Designing a minibinder against a PIN family toxin component

The surface that the binder covers is mostly helical, with nonpolar side chains set among serines and charged residues, and a loop at one edge. It belongs to a putative toxin-antitoxin system toxin component of the PIN family, from unclassified Candidatus Omnitrophota, and the sequence may be a single domain. The binder has 84 residues and meets the target with its first and fourth helices.

Target: MKAAIDTNVIVSGLIKSPSCRKVIRALEKKEFVAVVSPAIISELVGVISRPKFKGAINQEIASKIVYALKSQALLVRPSVKIDAIKADPDDNMFLEAAITAKANVIVSMDKHLLALVTFRNIPIVLPEEFLKRLHRACR

Starting binder: SAFEFATDITFAVGLYLIGNNKGAKKDLKELIKSQKNSKMRKAAEKFVEKVKKKLKEIDDDKKYRRAFRKLWKEFEKDLEEIEQ

Every structure and every effect on binding described here is computed by a predictive model, not measured. Each step changes the binder and is compared with the baseline, the best design so far.

1. What does I18Q do to a first-helix isoleucine that rests against the target's Ile48, Gln59 and Ala62, with a backbone hydrogen bond to Gln59? The design ranks lower. Glutamine keeps only the Ile48 contact, probably because a polar amide suits this largely nonpolar spot poorly.

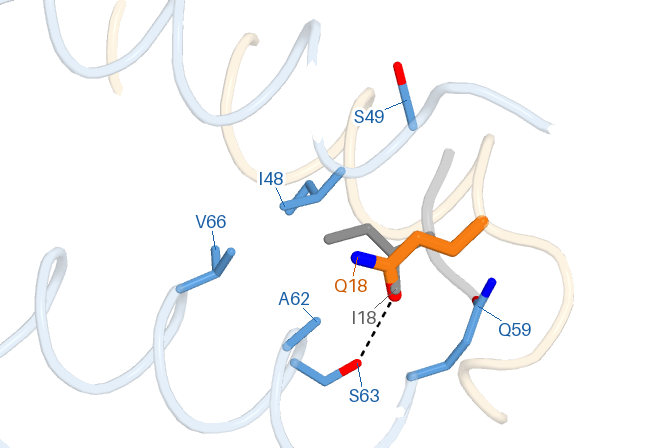
I18Q near the target's Ile48, Gln59 and Ala62, with the old side chain gray, the new one orange and target residues blue. In every panel, a dashed line is a polar contact in that particular model; the text follows the consensus of the predictions, so the two can differ.

2. How does F11I/Y64W fare? Phe11 lies against the target's Ile41, Val66, Leu69 and Lys70, while Tyr64 hydrogen-bonds to its Ser49 and contacts Arg50 and Pro51. A weaker binder is expected. Ile11 misses Leu69, and Trp64 reaches Gly46 but gives up Pro51 and the hydrogen bonds. Either loss could be responsible.

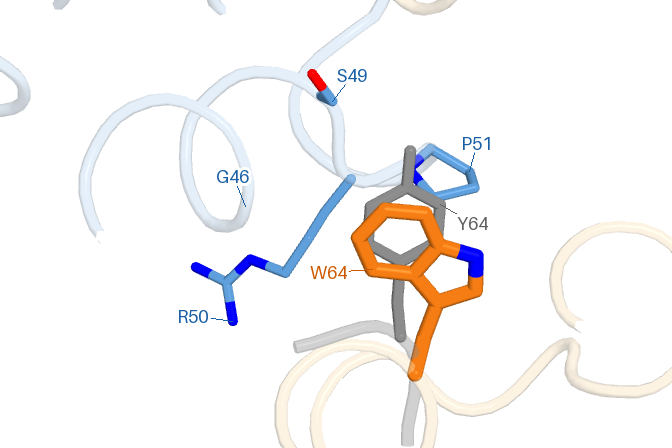
Y64W beside the target's Gly46, Ser49, Arg50 and Pro51.

3. What follows from T10S/W72V, when Thr10 touches the target's Ile41 and Ser42, and Trp72 covers its Pro38, Ala39 and Ser42? This pair ranks lower. Ser10 only grazes the target and Val72 retains just Ser42, so the smaller side chains probably leave surface uncovered.

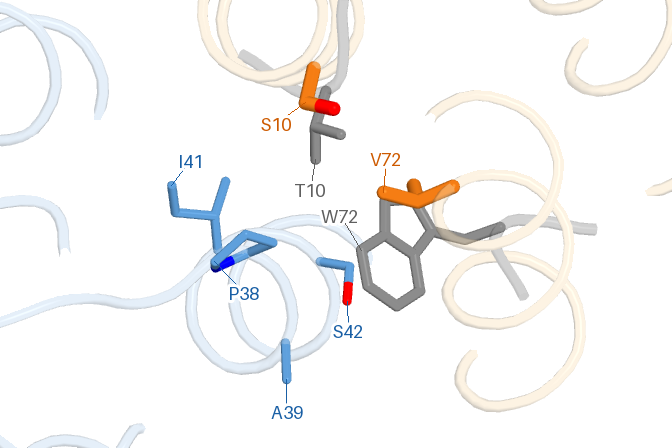
W72V and T10S with the target's Pro38, Ala39, Ile41 and Ser42.

4. Leu17 leans on the target's Ser49, and Phe68 lies over its Ser42, Val45 and Gly46, so what does L17A/F68L bring? It is expected to be a weaker binder. Both new residues make only faint contact. Glycine leaves a helix surface open, and a flat ring may cover it better than leucine, though this step cannot separate the changes.

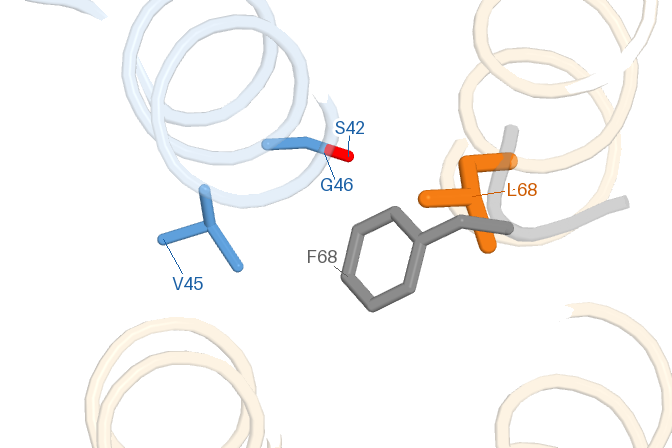
F68L over the target's Ser42, Val45 and Gly46.

5. What about T10V/F11Y, which alters the threonine on the target's Ile41 and Ser42 and the phenylalanine on its Ile41, Val66, Leu69 and Lys70? The design ranks higher and becomes the baseline. Val10, with a methyl in place of a hydroxyl, adds contact with Val45. Tyr11 keeps the ring's contacts and hydrogen-bonds to the Leu69 backbone. Both may help, as may new contacts from the binder's Asn20 and Asn21 to the target's Gln59 and Tyr67.

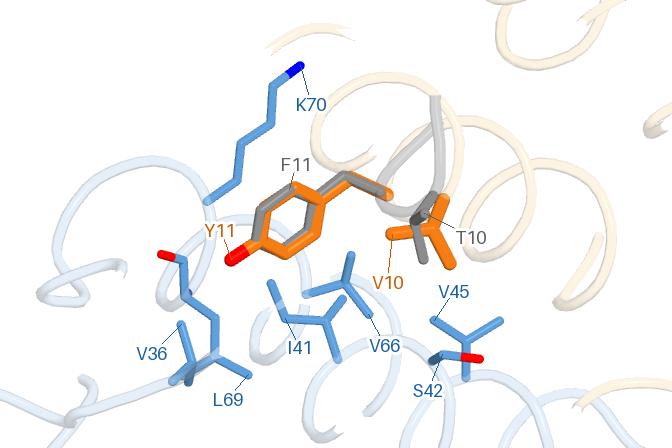
F11Y and T10V among the target's Ile41, Ser42, Val45, Val66, Leu69 and Lys70.

6. How does I18A, which trims the side chain on the target's Ile48, Gln59 and Ala62, compare? It ranks far lower. Alanine hardly reaches the surface, and the binder's Phe3, Thr7 and Val10 also lose contacts, suggesting that Ile18 helps seat the whole first helix.

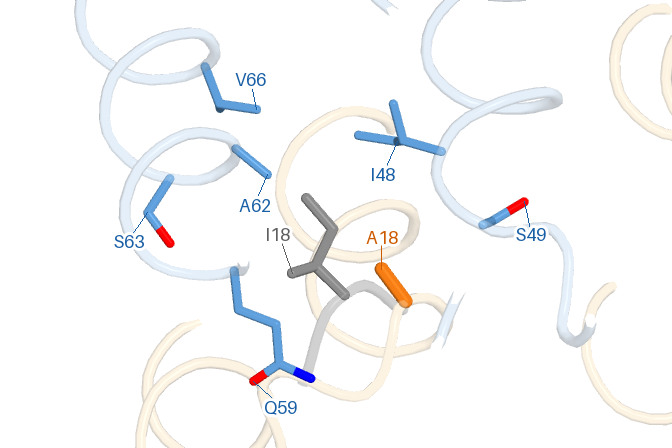
I18A facing the target's Ile48, Gln59 and Ala62.

7. And what of I18K, which brings length and charge to that same patch on the target? A much weaker binder is expected. Lysine leaves Ile48 and Ala62 for Ser49, Ile57 and Asn58, and hydrogen-bonds to the backbone of Phe53 and Ile57. These bonds apparently cannot replace a snug nonpolar fit.

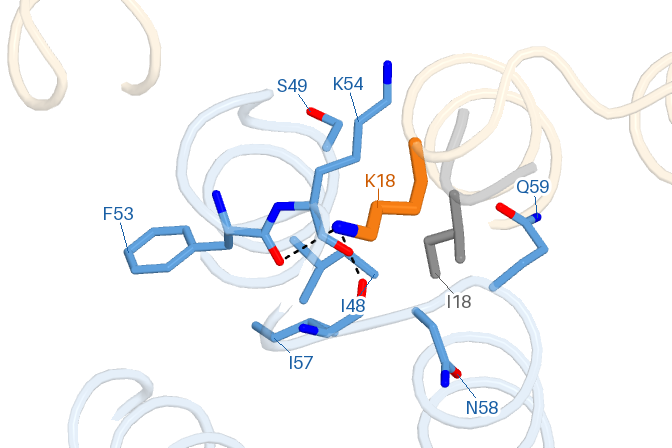
I18K near the target's Ile48, Ser49, Phe53, Ile57 and Asn58.

8. What happens with F3H/R69T? Phe3 spans the target's Pro38, Leu75, Val76 and Arg77, and Arg69 forms salt bridges with its Glu43 and Asp90. The result ranks lower. His3 holds only Arg77, and Thr69 trades both bridges for a hydrogen bond to Ser42. Lost nonpolar cover and lost charge pairing are both plausible causes.

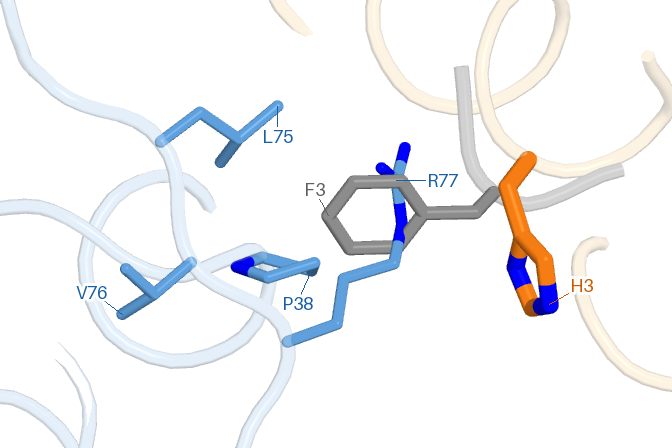
F3H beside the target's Pro38, Leu75, Val76 and Arg77.

9. Where does L17S/R65W land, given that Leu17 touches the target's Ser49, and Arg65 pairs with its Glu43 and rests on Val47? It ranks below the baseline. Ser17 merely brushes Ser49. Trp65 lies against Glu43 and Val47 but has no charge for a salt bridge, which may be part of the cost.

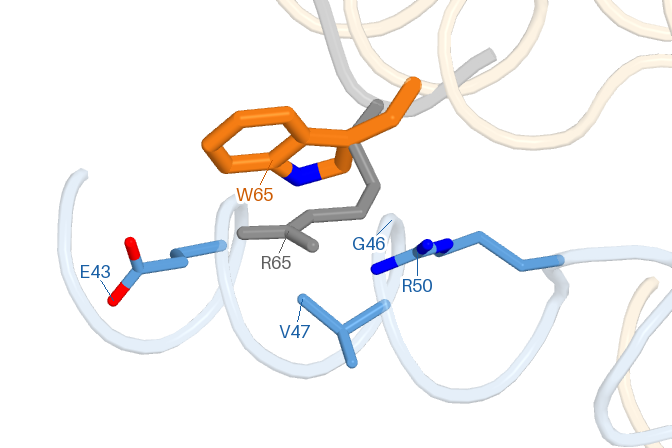
R65W near the target's Glu43 and Val47.

10. What does I18F/R69Q do to the isoleucine on the target's Ile48, Gln59 and Ala62 and the arginine bridging its Glu43 and Asp90? The design ranks far lower. Phe18 spreads to Lys54, Ile57 and Asn58 but loses the backbone hydrogen bond, and neutral Gln69 scarcely meets the target. The binder's Phe3 and Val10 lose contacts too, so the ring may be displacing the helix, although the missing salt bridges could matter as much.

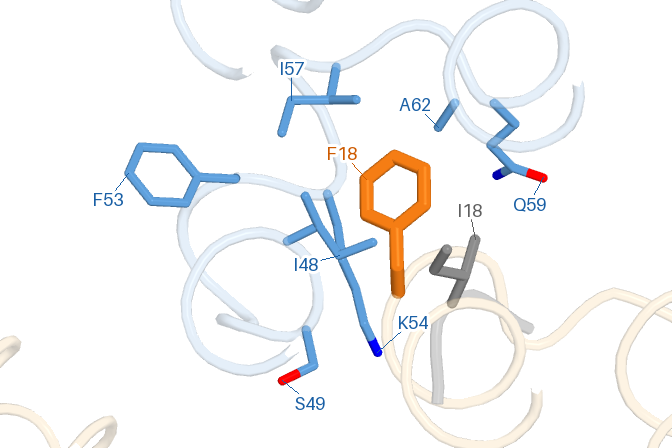
I18F among the target's Ile48, Lys54, Ile57, Gln59 and Ala62.

11. How does D61W, replacing an aspartate that forms a salt bridge with the target's Arg50, turn out? This design is expected to be a weaker binder. Tryptophan lies against Val47 and Arg50, but the added surface seems not to repay the lost charge pair.

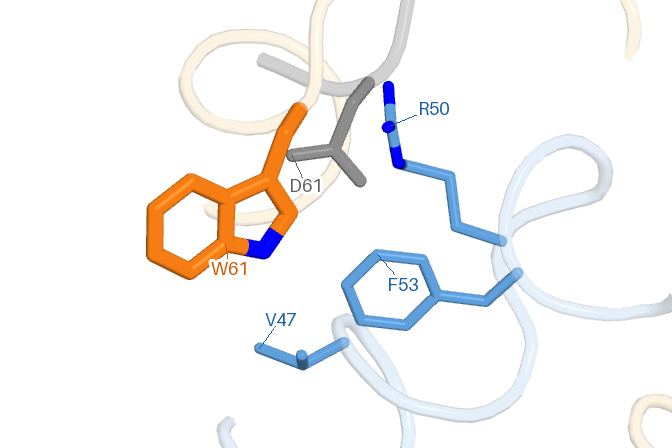
D61W next to the target's Val47 and Arg50.

12. What comes of D59E/Y64A? The binder's Asp59 sits in a loop with no lasting target contact, while Tyr64 hydrogen-bonds to the target's Ser49 and rests on Arg50 and Pro51. The pair ranks far lower. Glu59 gains backbone hydrogen bonds with Arg50 and Lys52, but Ala64 keeps only Arg50. Losing the tyrosine is the likelier cause, though it is not tested alone.

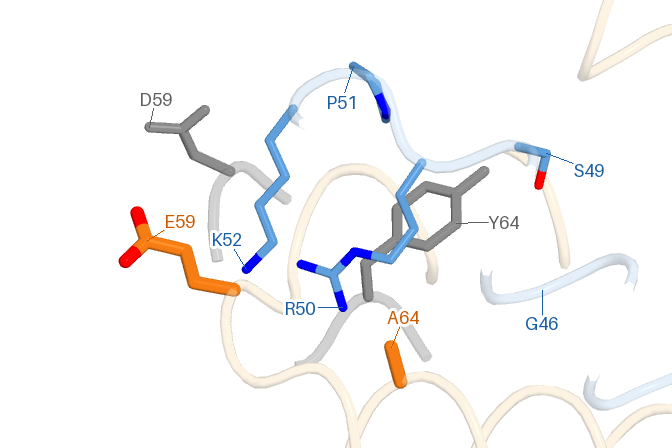
Y64A and D59E by the target's Ser49, Arg50, Pro51 and Lys52.

13. How do I18Q/Y64W fare together, replacing the isoleucine on the target's Ile48, Gln59 and Ala62 and the tyrosine on its Ser49, Arg50 and Pro51? They rank lower. Gln18 swaps its packing for a hydrogen bond to Ser63, and Trp64 bonds to the Gly46 backbone instead of Ser49. Glutamine lowered the ranking alone in step 1, so tryptophan's share is uncertain.

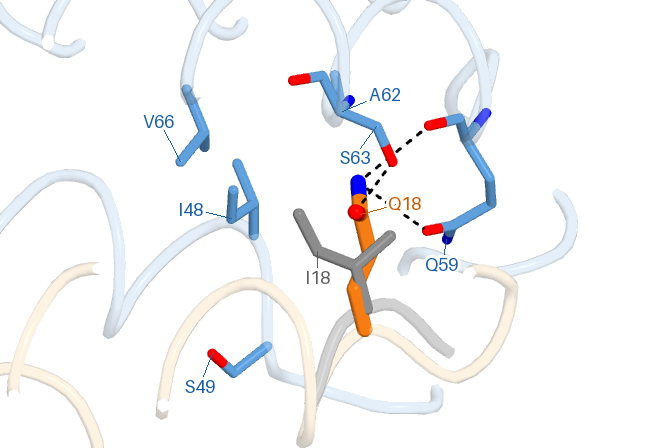
I18Q near the target's Ile48, Gln59, Ala62 and Ser63.

14. What does Y11K make of the tyrosine that contacts the target's Ile41, Val66, Leu69 and Lys70 and bonds to the Leu69 backbone? It is expected to be a much weaker binder. Lysine hydrogen-bonds to the backbone of Leu69 and Lys70 but no longer packs against Leu69. A slim, charged chain probably fills this largely nonpolar site less well than a ring.

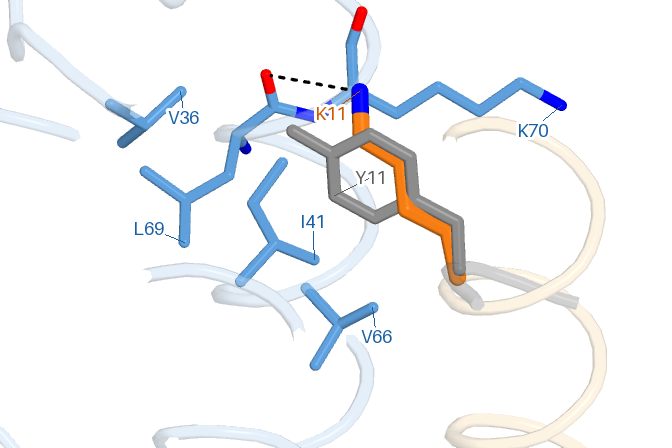
Y11K among the target's Ile41, Val66, Leu69 and Lys70.

15. Glu4, in the binder's first helix, has no persistent target contact, so what does E4Y do? It ranks higher and is carried into the baseline. Tyr4 settles against the target's Leu75, probably extending the nonpolar cover that the binder's Phe3 and Thr7 already provide there.

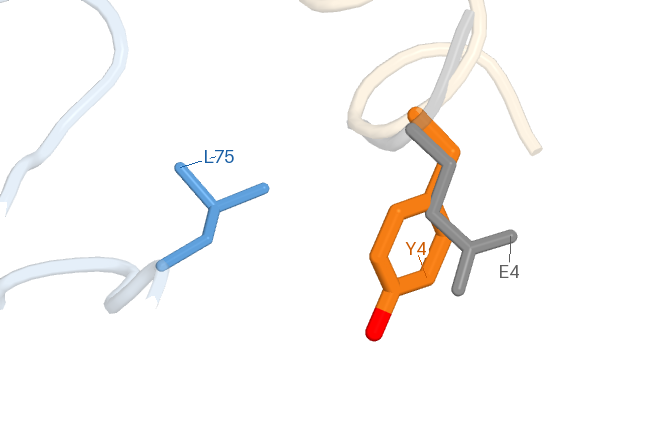
E4Y beside the target's Leu75.

16. What is the effect of F3M/Y11H, with Phe3 on the target's Pro38, Leu75, Val76 and Arg77, and Tyr11 on its Ile41, Leu69 and Lys70? The ranking is far lower. Met3 retains only Arg77. His11 touches Val66 and Lys70 but loses Ile41, Leu69 and the backbone hydrogen bond. Two nonpolar patches are uncovered at once, and either could explain the drop.

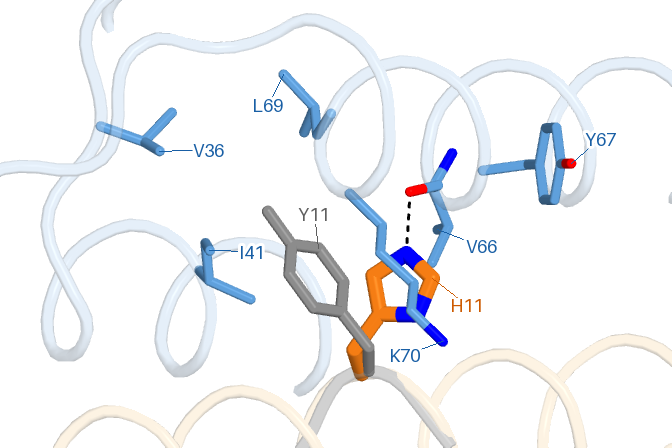
Y11H near the target's Ile41, Val66, Leu69 and Lys70.

17. How does A67T/W72F compare, where Ala67 makes no regular target contact and Trp72 rests on the target's Pro38 and Ser42? A stronger binder is expected, and both changes are kept. Thr67 stays off the target and Phe72 touches the same residues, so their own contacts do not explain the gain. The fourth helix may sit slightly differently, since its Tyr64 and Arg65 now reach the target's Gly46 and its Arg66 pairs with Asp90.

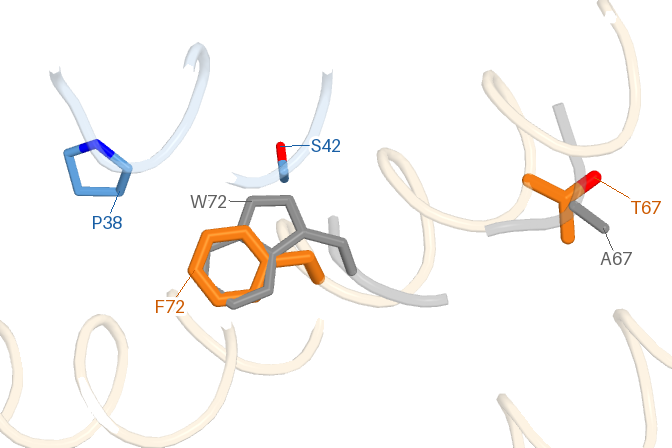
W72F and A67T with the target's Pro38 and Ser42.

The best design overall comes from step 17 and carries E4Y/T10V/F11Y/A67T/W72F. It ranks far higher than the start, and its interface is predicted with confidence.

Final binder: SAFYFATDIVYAVGLYLIGNNKGAKKDLKELIKSQKNSKMRKAAEKFVEKVKKKLKEIDDDKKYRRTFRKLFKEFEKDLEEIEQ

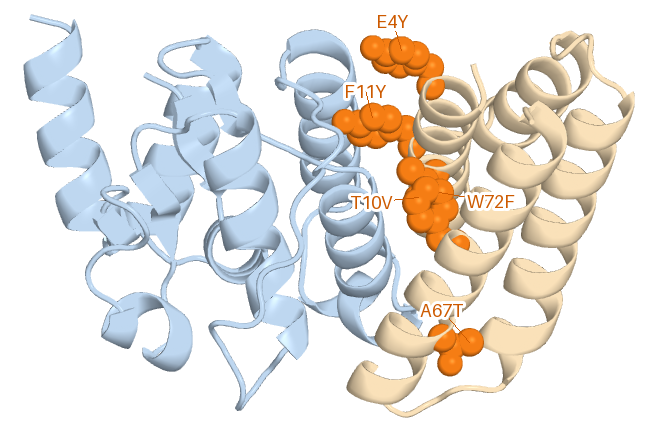
The whole final complex, with the target pale blue, the binder pale orange and the side chains that differ from the start as orange spheres.

On the binder's first helix, the predictions favor isoleucine at position 18, fitted against the target's Ile48 and Ala62, and tyrosine at 11, covering its Ile41, Val66 and Leu69 while bonding to the backbone. Phe3 and Tyr4 suit the target's Leu75. The preferred design also has Val10 and Leu17, though those positions only changed alongside others.

On the fourth helix, the predictions favor aromatic rings: Tyr64 at the target's Ser49, Phe68 over its Gly46 and Phe72 by its Pro38. Complementary charges flank them, with the binder's Asp61 facing the target's Arg50, and the binder's Arg65, Arg66 and Arg69 facing its Glu43 and Asp90. Most of this evidence comes from paired changes. The predictions count against shrinking the aromatic anchors, giving up salt bridges, and putting lysine at 11 or a tiny, polar or charged side chain at 18, even when new hydrogen bonds form.